Researcher: A lone tryptophan sits in this site on Protein yippee-like 4, along with a leucine-rich loop. The binder is a nanobody, and I number each chain sequentially rather than by an antibody scheme.

Target: MPSCDPGPAPACLPTKTFRSYLPRCHRTYSCVHCRAHLAKHDELISKSFQGSHGRAYLFNSVVNVGCGPAEQRLLLTGLHSVADIFCESCKTTLGWKYEQAFETSQKYKEGKYIIEMSHMVKDNGWD

Starting nanobody: EVQLLESGGGLVQPGGSLRLSCAASGRTSNIANMGWFRQAPGKGREFVATINWKKGGAYYGDSVKGRFTISRDNSKNTAYLQMNSLRAEDTAVYYCAAVLAIPGVEDYPVTYDYWGQGTQVTVSS

The two are predicted to dock like this:
């Protein structure tokens, strides 16, 4: 398995289509309900977050995710503007997106996504 | 269990100052944040201020920014709210609240688990 790209499909169409397709050699996370791909493991910034339903991961980028309206929310590290996020395919709640941090030390989270572990499963590339 | 006891409330004239204290007792080693809320008659509970117990970062509601200062003394397990330039609309029962740390977690929504019984602040001439 030297390449992360799928080889060219000679004359065949894929048997399955997702809104975003990741090669099998990438470690990925998918929606627990509908198996839409959500994130690559190599986009993971930190495993040390918590949501309403348990542990949560901070990702640099995600796919197949819709955002609700931004609102101010008090977090342990202070006030933030955040938007709830949902699986675009099945509409299950996933976590939140950091829109704005009011403290300079927290600005590294801006534009990043929290997905709760209870809403995702490991999919491709995990052995 | 954590128990919280507020003190320092009272009657003060507009423009005056008060300092509230909130002493924590019980299993206090896991406190992550302490905060102050207030409730005026006929209104919902309003966020006033919070302080991170370990790092000391403080955040304030818009109605009190620049007038109130939250601080803490970890050796006494006590949070303080210094209220300056008091106005009639600051009249309320002030509640102390605490949330416990979740080990190994950098950030999460603050839901205060423990509350004091409140102390009355009345701003009147």
């Amino acid at each position: 398995m030297p390449s992360c790209d799928p080889g060219p499909a000679p004359a065949c169409l894929p048997t399955k289509t997702f809104r975003s397709y990741l090669p099998r050699c990438h470690r990925t996370y998918s929606c627990v309900h509908c198996r839409a791909h959500l994130a690559k493991h190599d986009e993971l910034i930190s495993k040390s977050f918590q949501g309403s339903h348990g542990r949560a991961y901070l990702f640099n980028s995600v796919v197949n995710v819709g955002c609700g309206p931004a609102e101010q929310r008090l977090l342990l590290t202070g006030l933030h503007s955040v938007a709830d996020i949902f699986c675009e395919s099945c509409k299950t709640t996933l976590g939140w997106k950091y829109e704005q941090a009011f403290e300079t030390s927290q600005k590294y989270k801006e534009g990043k996504y929290i997905i709760e572990m209870s809403h995702m499963v490991k999919d491709n590339g995990w052995d | 269990e954590v128990q919280l006891l507020e003190s320092g409330g009272g009657l003060v004239q507009p423009g005056g100052s008060l300092r509230l204290s909130c002493a924590a007792s019980g299993r206090t080693s896991n406190i992550a944040n302490m905060g102050w809320f207030r409730q005026a008659p006929g209104k919902g509970r309003e966020f006033v201020a919070t302080i991170n117990w370990k790092k000391g970062g403080a955040y304030y509601g818009d109605s009190v920014k620049g007038r109130f200062t939250i601080s803490r003394d970890n050796s006494k397990n006590t949070a303080y709210l210094q209220m300056n330039s008091l106005r009639a609309e600051d009249t309320a029962v002030y509640y102390c609240a605490a949330v416990l740390a979740i080990p190994g977690v950098e950030d999460y929504p603050v839901t205060y688990d423990y509350w004091g019984q409140g102390t009355q602040v009345t701003v009147s001439s």

Modeller: That tryptophan is the target's W96, touched by the binder's CDR3, which also runs along target residues 48–50 and 74–77. All structures and outcomes here are computed, not measured.

Researcher: In CDR2, Y59 hydrogen-bonds to the target's T77 backbone and E103. In CDR3, I102 rests on target Q50. If Y59I+I102N were the only difference, would binding stay the same?

Modeller: No, it is predicted to decrease, and the complex becomes uncertain. Losing the tyrosine's hydroxyl or the nonpolar contact at 102 could be responsible. The starting design remains the parent sequence.

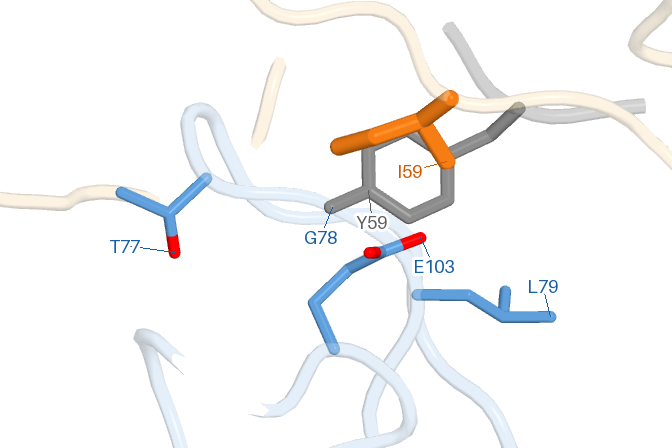
Y59I near target T77, G78, L79 and E103, with the old side chain gray, the new one orange and the target blue. Here and below, any dashes link polar atoms that lie close in one sampled model; the text follows the consensus of the predictions, so the two can differ.

Researcher: Binder Y108 packs against target Q50 and L76, pairing backbones with L76. Should Y108A go into affinity maturation?

Modeller: Yes, it seems to boost predicted binding, so it is kept. Alanine preserves those contacts, suggesting the ring is dispensable. Binder V99 gains target L76, P109 trades L75 for G51, and V110 loses its backbone bond to L74. None of that clearly explains the gain.

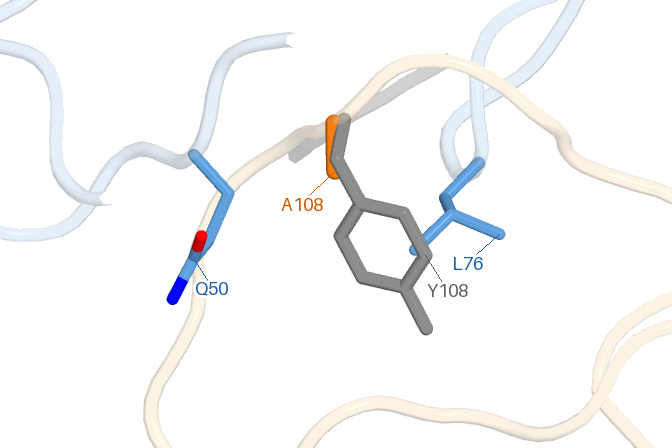
Y108A beside target Q50 and L76.

Researcher: Binder D107 hydrogen-bonds to target T77, Y98 and nearby backbone, and forms a salt bridge with K109. Binder Y112 touches target L74. Can D107S+Y112N out-bind the parent sequence?

Modeller: No, it falls far short in the prediction, with no dependable docking. Serine lacks the charge and reach to replace aspartate's network, a likely cause, though Y112N may contribute.

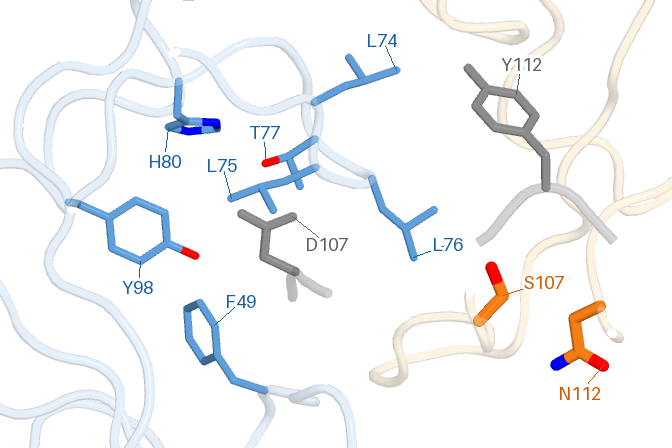
D107S+Y112N laid onto the earlier pose, near target F49, L74 to T77, H80 and Y98.

Researcher: Binder E106 hydrogen-bonds to target S46 and Y108, while P109 lies against target G51 and W96. Is E106W+P109M a weaker or stronger partner?

Modeller: Much weaker, by the prediction, and its placement is unresolved. Tryptophan cannot accept hydrogen bonds as glutamate does, and methionine gives up proline's rigidity. Either might matter.

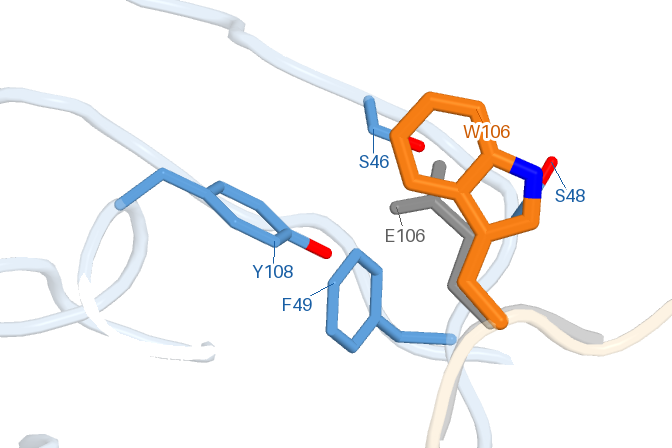
E106W near target S46, S48, F49 and Y108.

Researcher: E106K+D107I+P109T+Y112F changes both those acids, the proline on target W96 and the tyrosine on target L74. Would binding hold steady?

Modeller: No, predicted binding drops steeply, leaving no credible arrangement. Reversing one charge and removing the other probably dismantles the polar contacts, but the mutations cannot be judged separately.

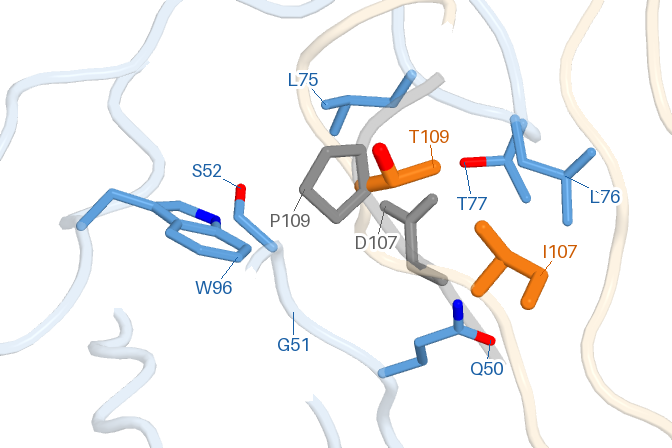
D107I and P109T near target Q50, G51, S52, L75, L76, T77 and W96.

Researcher: Binder G104 only grazes target S48, and P109 still meets W96. Is G104Y+P109V worth carrying into maturation?

Modeller: No, it seems to undermine modelled binding severely, and no reliable pose emerges. Glycine and proline both have unusual backbone preferences, so replacing them may reshape CDR3.

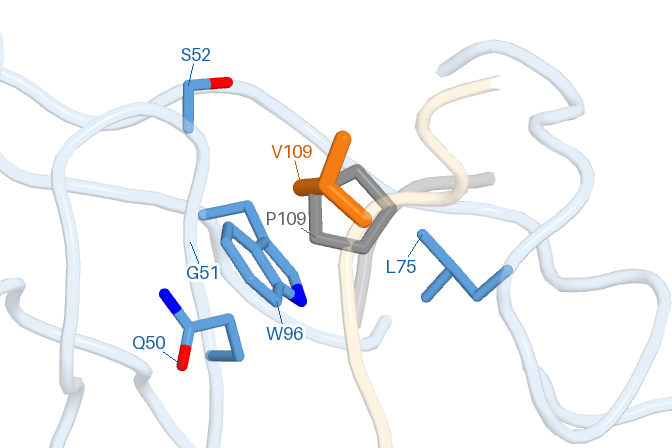
P109V near target Q50, G51, S52, L75 and W96.

Researcher: K55, in CDR2, has no consistent contact with the target. Can K55S beat the parent sequence?

Modeller: Yes, it is predicted to, and it is kept. Serine hydrogen-bonds to target E103, while binder Y59 loses G78. A short side chain may hold that bond more readily than a flexible lysine.

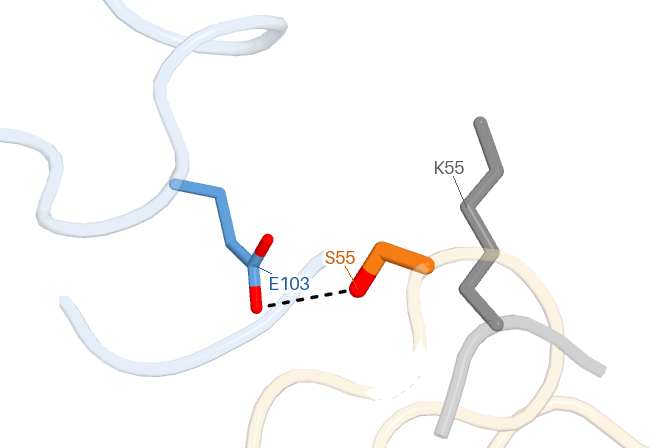
K55S with target E103.

Researcher: Does G104I alone, at the glycine skimming target S48, make a weaker or stronger partner?

Modeller: Far weaker, it appears, with no trustworthy predicted complex. Since glycine contributes so little contact, I infer that the loop needs its backbone freedom or small size.

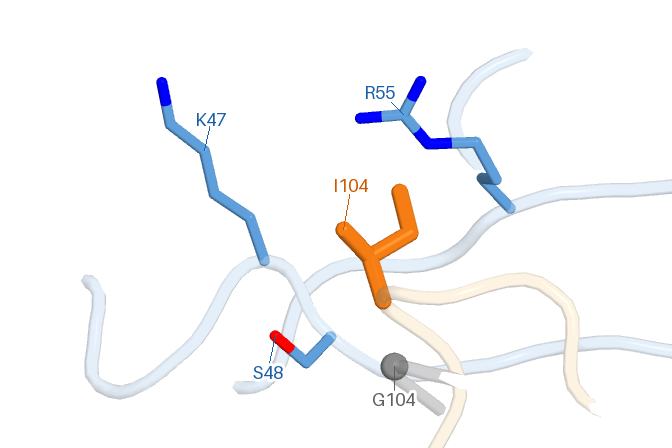
G104I near target K47, S48 and R55.

Researcher: Binder N52 brushes target L76, T77, G78 and E103. In CDR3, I102 touches target Q50, P103 has no stable contact, and V105 meets F49 and Q50. Would N52L+I102L+P103E+V105I leave binding unchanged?

Modeller: No, it is expected to increase, and all four are adopted. L52 packs against target T77, G78 and E103, L102 adds L76, and I105 keeps F49 while exchanging Q50 for R55. The binder's new E103 makes no lasting contact. Better nonpolar packing is plausible, but no single mutation can take the credit.

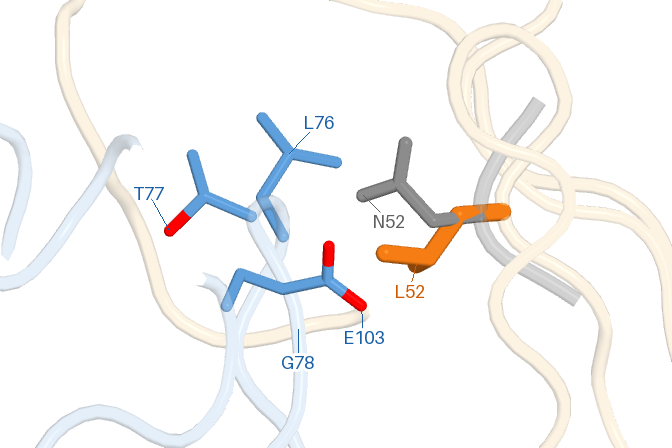
N52L near target L76, T77, G78 and E103.

Researcher: L52E+L100P+D107P+V110M alters that new leucine, a light contact with target L76, the aspartate bridging to K109, and a valine on L74 and L75. Should it go forward?

Modeller: No, it looks very damaging to predicted binding, and the nanobody finds no convincing position. Proline at 107 lacks both the carboxylate and a backbone NH, which may suffice, although the other mutations could also hurt.

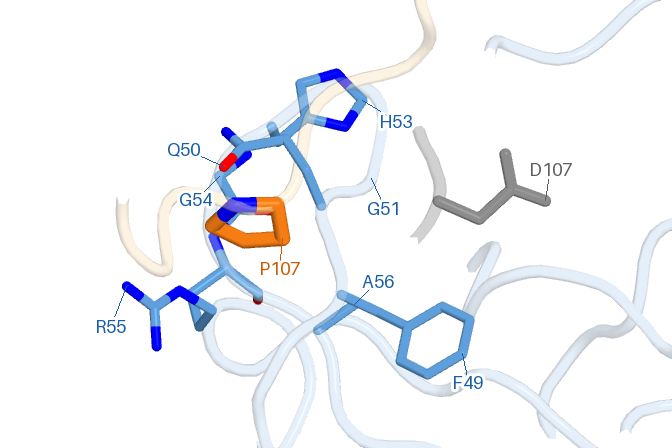
D107P laid onto the earlier pose, near target F49, Q50, G51 and H53 to A56.

Researcher: Binder Y59 now touches target L79 and E103, G104 skims S48, I105 meets F49 and R55, and E106 bonds to S46 and Y108. Can Y59V+G104T+I105R+E106Q outdo the parent sequence?

Modeller: No, it is predicted to fall well behind, without a settled pose. Losing the glycine is one suspect. Others are placing arginine near target R55 and neutralizing binder E106.

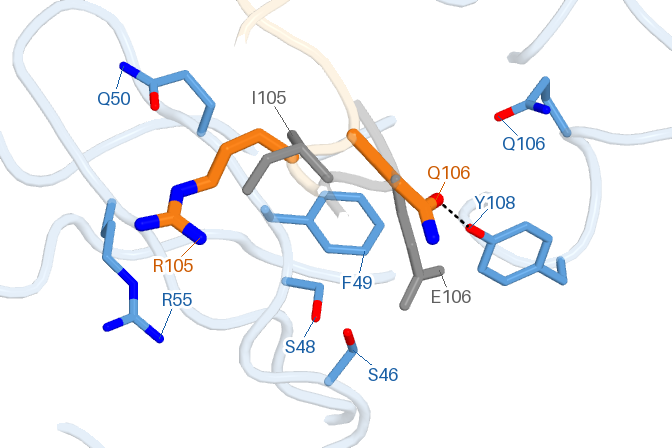
E106Q and I105R near target S46, S48, F49, Q50, R55, Q106 and Y108.

Researcher: What about G104D, at that same faint contact with target S48: weaker or stronger?

Modeller: Weaker in the prediction, though less drastically than isoleucine. Aspartate still only brushes S48, and binder L102 loses target Q50. Aspartate may tolerate a glycine-like backbone better than a beta-branched residue does.

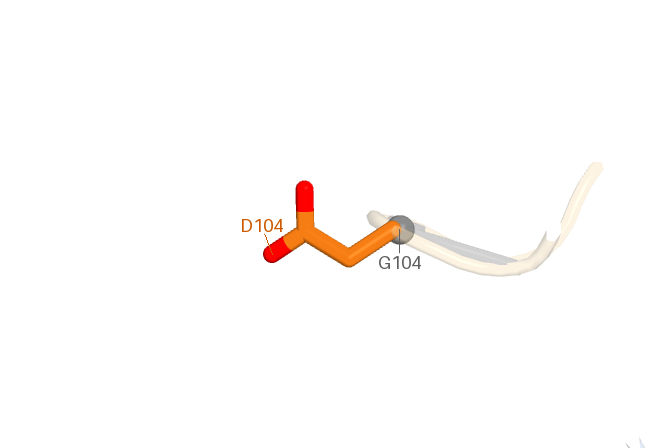
G104D, with no target residue close enough to be drawn.

Researcher: Besides bonding to target S46 and Y108, binder E106 pairs backbones with S48 and packs on F49. With E106H alone, would binding remain the same?

Modeller: No, computed binding falls sharply, and the docking becomes unreliable. This isolates position 106: histidine probably cannot reproduce the reach and hydrogen bonding of glutamate's carboxylate.

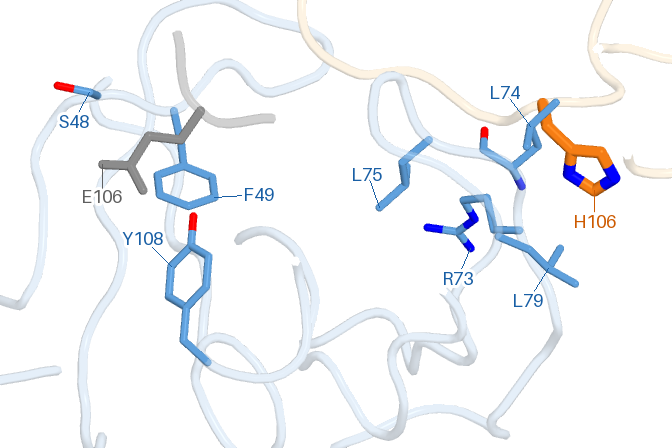
E106H laid onto the earlier pose, near target S48, F49, R73, L74, L75, L79 and Y108.

Researcher: Binder I105 rests against target F49 and R55. Does I105P belong in the maturation round?

Modeller: No, it seems to undermine predicted binding badly, leaving the interface undefined. Valine and isoleucine both fit here, so proline may be bending the backbone just before binder E106 and D107.

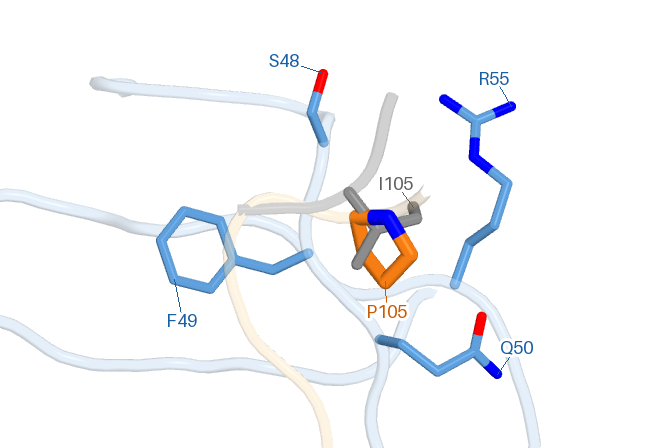
I105P near target S48, F49, Q50 and R55.

Researcher: In CDR1, N33 hydrogen-bonds to the target's L76 backbone. In CDR2, K54 has no persistent contact. Can N33G+K54R out-bind the parent sequence?

Modeller: Yes, the prediction says it can, and both are kept. G33 gives up the bond, but R54 packs on target T77. Binder L52 shifts from T77, G78 and E103 to L74 and L76, and L102 gains a backbone hydrogen bond to Q50. Leucine meeting leucines may help, though either mutation could drive the rearrangement.

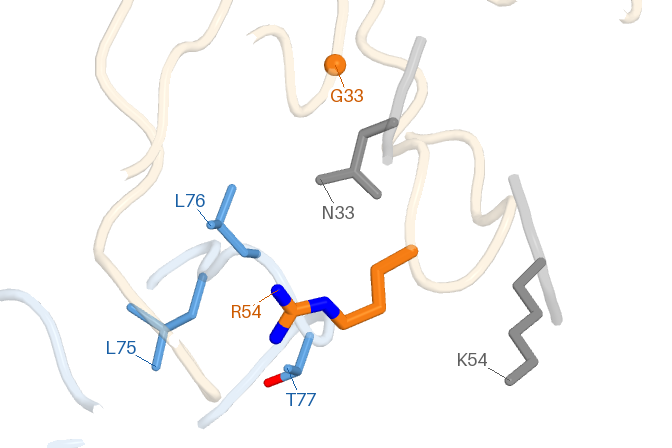
N33G+K54R near target L75, L76 and T77.

Researcher: A108Y restores the binder's tyrosine, where alanine touches target Q50 and L76. Is that a weaker or stronger partner?

Modeller: Apparently neither, as predicted binding is about equal, so alanine stays. Tyrosine keeps the same contacts. Binder Y59 regains its bond to target E103 and P109 regains L75, but A32 and V110 lose packing on L76, and L102 loses its bond to Q50. Alanine's earlier advantage seems to depend on the surrounding sequence.

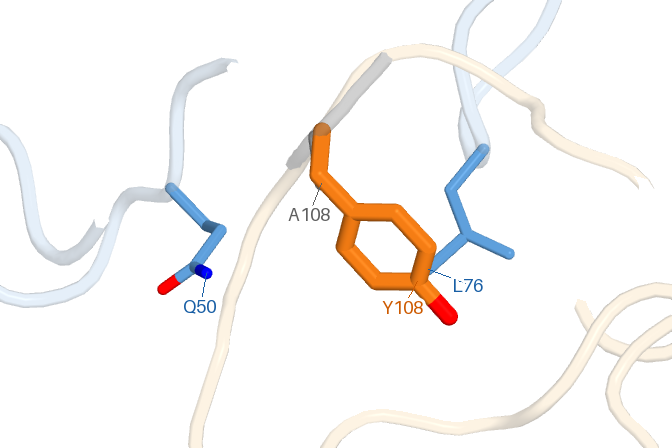
A108Y beside target Q50 and L76.

Researcher: Binder L52 now sits on target L74 and L76, and P109 on G51 and W96. Would L52W+P109W bind just the same?

Modeller: No, predicted binding decreases greatly. W52 keeps both leucines, and W109 adds target S52, R73 and a backbone bond to Q50. However, binder V110 and L102 lose their backbone bonds to L74 and Q50, and A32 loses L76. Despite the added contacts, one or both rings may push the loops out of place.

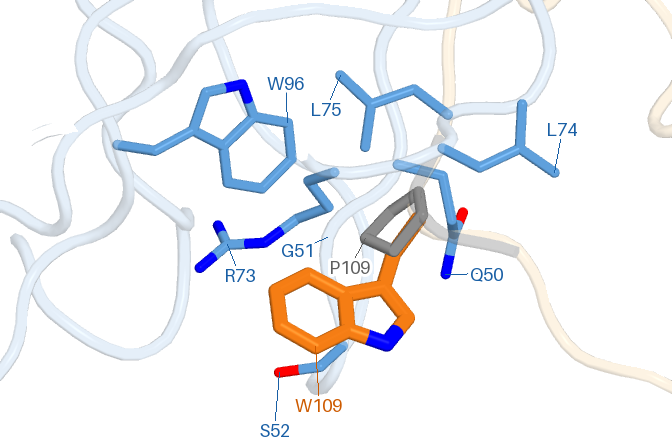
P109W near target Q50, G51, S52, R73, L74, L75 and W96.

Researcher: L52Y+A101V changes that leucine on target L74 and L76, plus an alanine just brushing Q50 and L76. Should it go into maturation?

Modeller: No, it seems to reduce predicted binding. Y52 keeps the leucines and adds target G78 and a bond to the L75 backbone, while V101 has no steady contact. Binder L102 gains L76 but loses its Q50 bond, and A32 and T50 lose L76 and L74 respectively. Added bulk at either position may disturb neighbouring contacts.

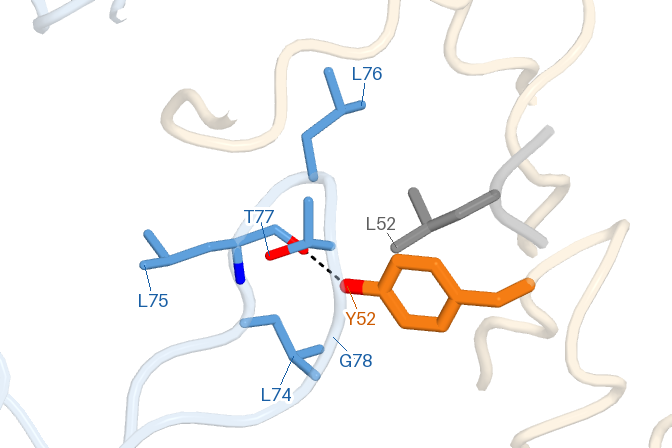
L52Y near target L74 to G78.

Researcher: Which design comes out best overall?

Modeller: The one carrying N33G+N52L+K54R+K55S+I102L+P103E+V105I+Y108A. It is predicted to bind far better than the start, with a confidently modelled interface.

Final nanobody: EVQLLESGGGLVQPGGSLRLSCAASGRTSNIAGMGWFRQAPGKGREFVATILWRSGGAYYGDSVKGRFTISRDNSKNTAYLQMNSLRAEDTAVYYCAAVLALEGIEDAPVTYDYWGQGTQVTVSS

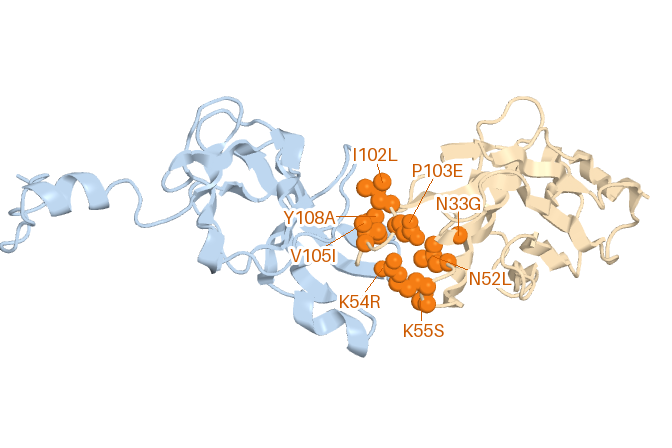
The final complex, with the target pale blue, the binder pale orange and side chains that differ from the start as orange spheres.

Researcher: So what does this target want from a binder?

Modeller: The predictions favor a CDR3 that pairs backbones with target S48, Q50, L74 and L76 and presents two acids. Binder E106 reaches target S46 and Y108, and D107 engages T77, Y98 and K109. Every variant replacing either acid fares much worse, though only position 106 is changed alone.

Around them, the predictions favor glycine at binder position 104, a branched nonpolar residue at 105 against target F49, proline at 109 against W96, and valine at 110 against the leucines. Position 108 accepts alanine or tyrosine. Serine at 55 helps, while L52, R54 and L102 arrive only in combinations.

They argue against removing either acid, adding a side chain at 104 or putting proline at 105. Less certainly, since other mutations accompany them, they disfavor large rings at 52 and replacements for P109.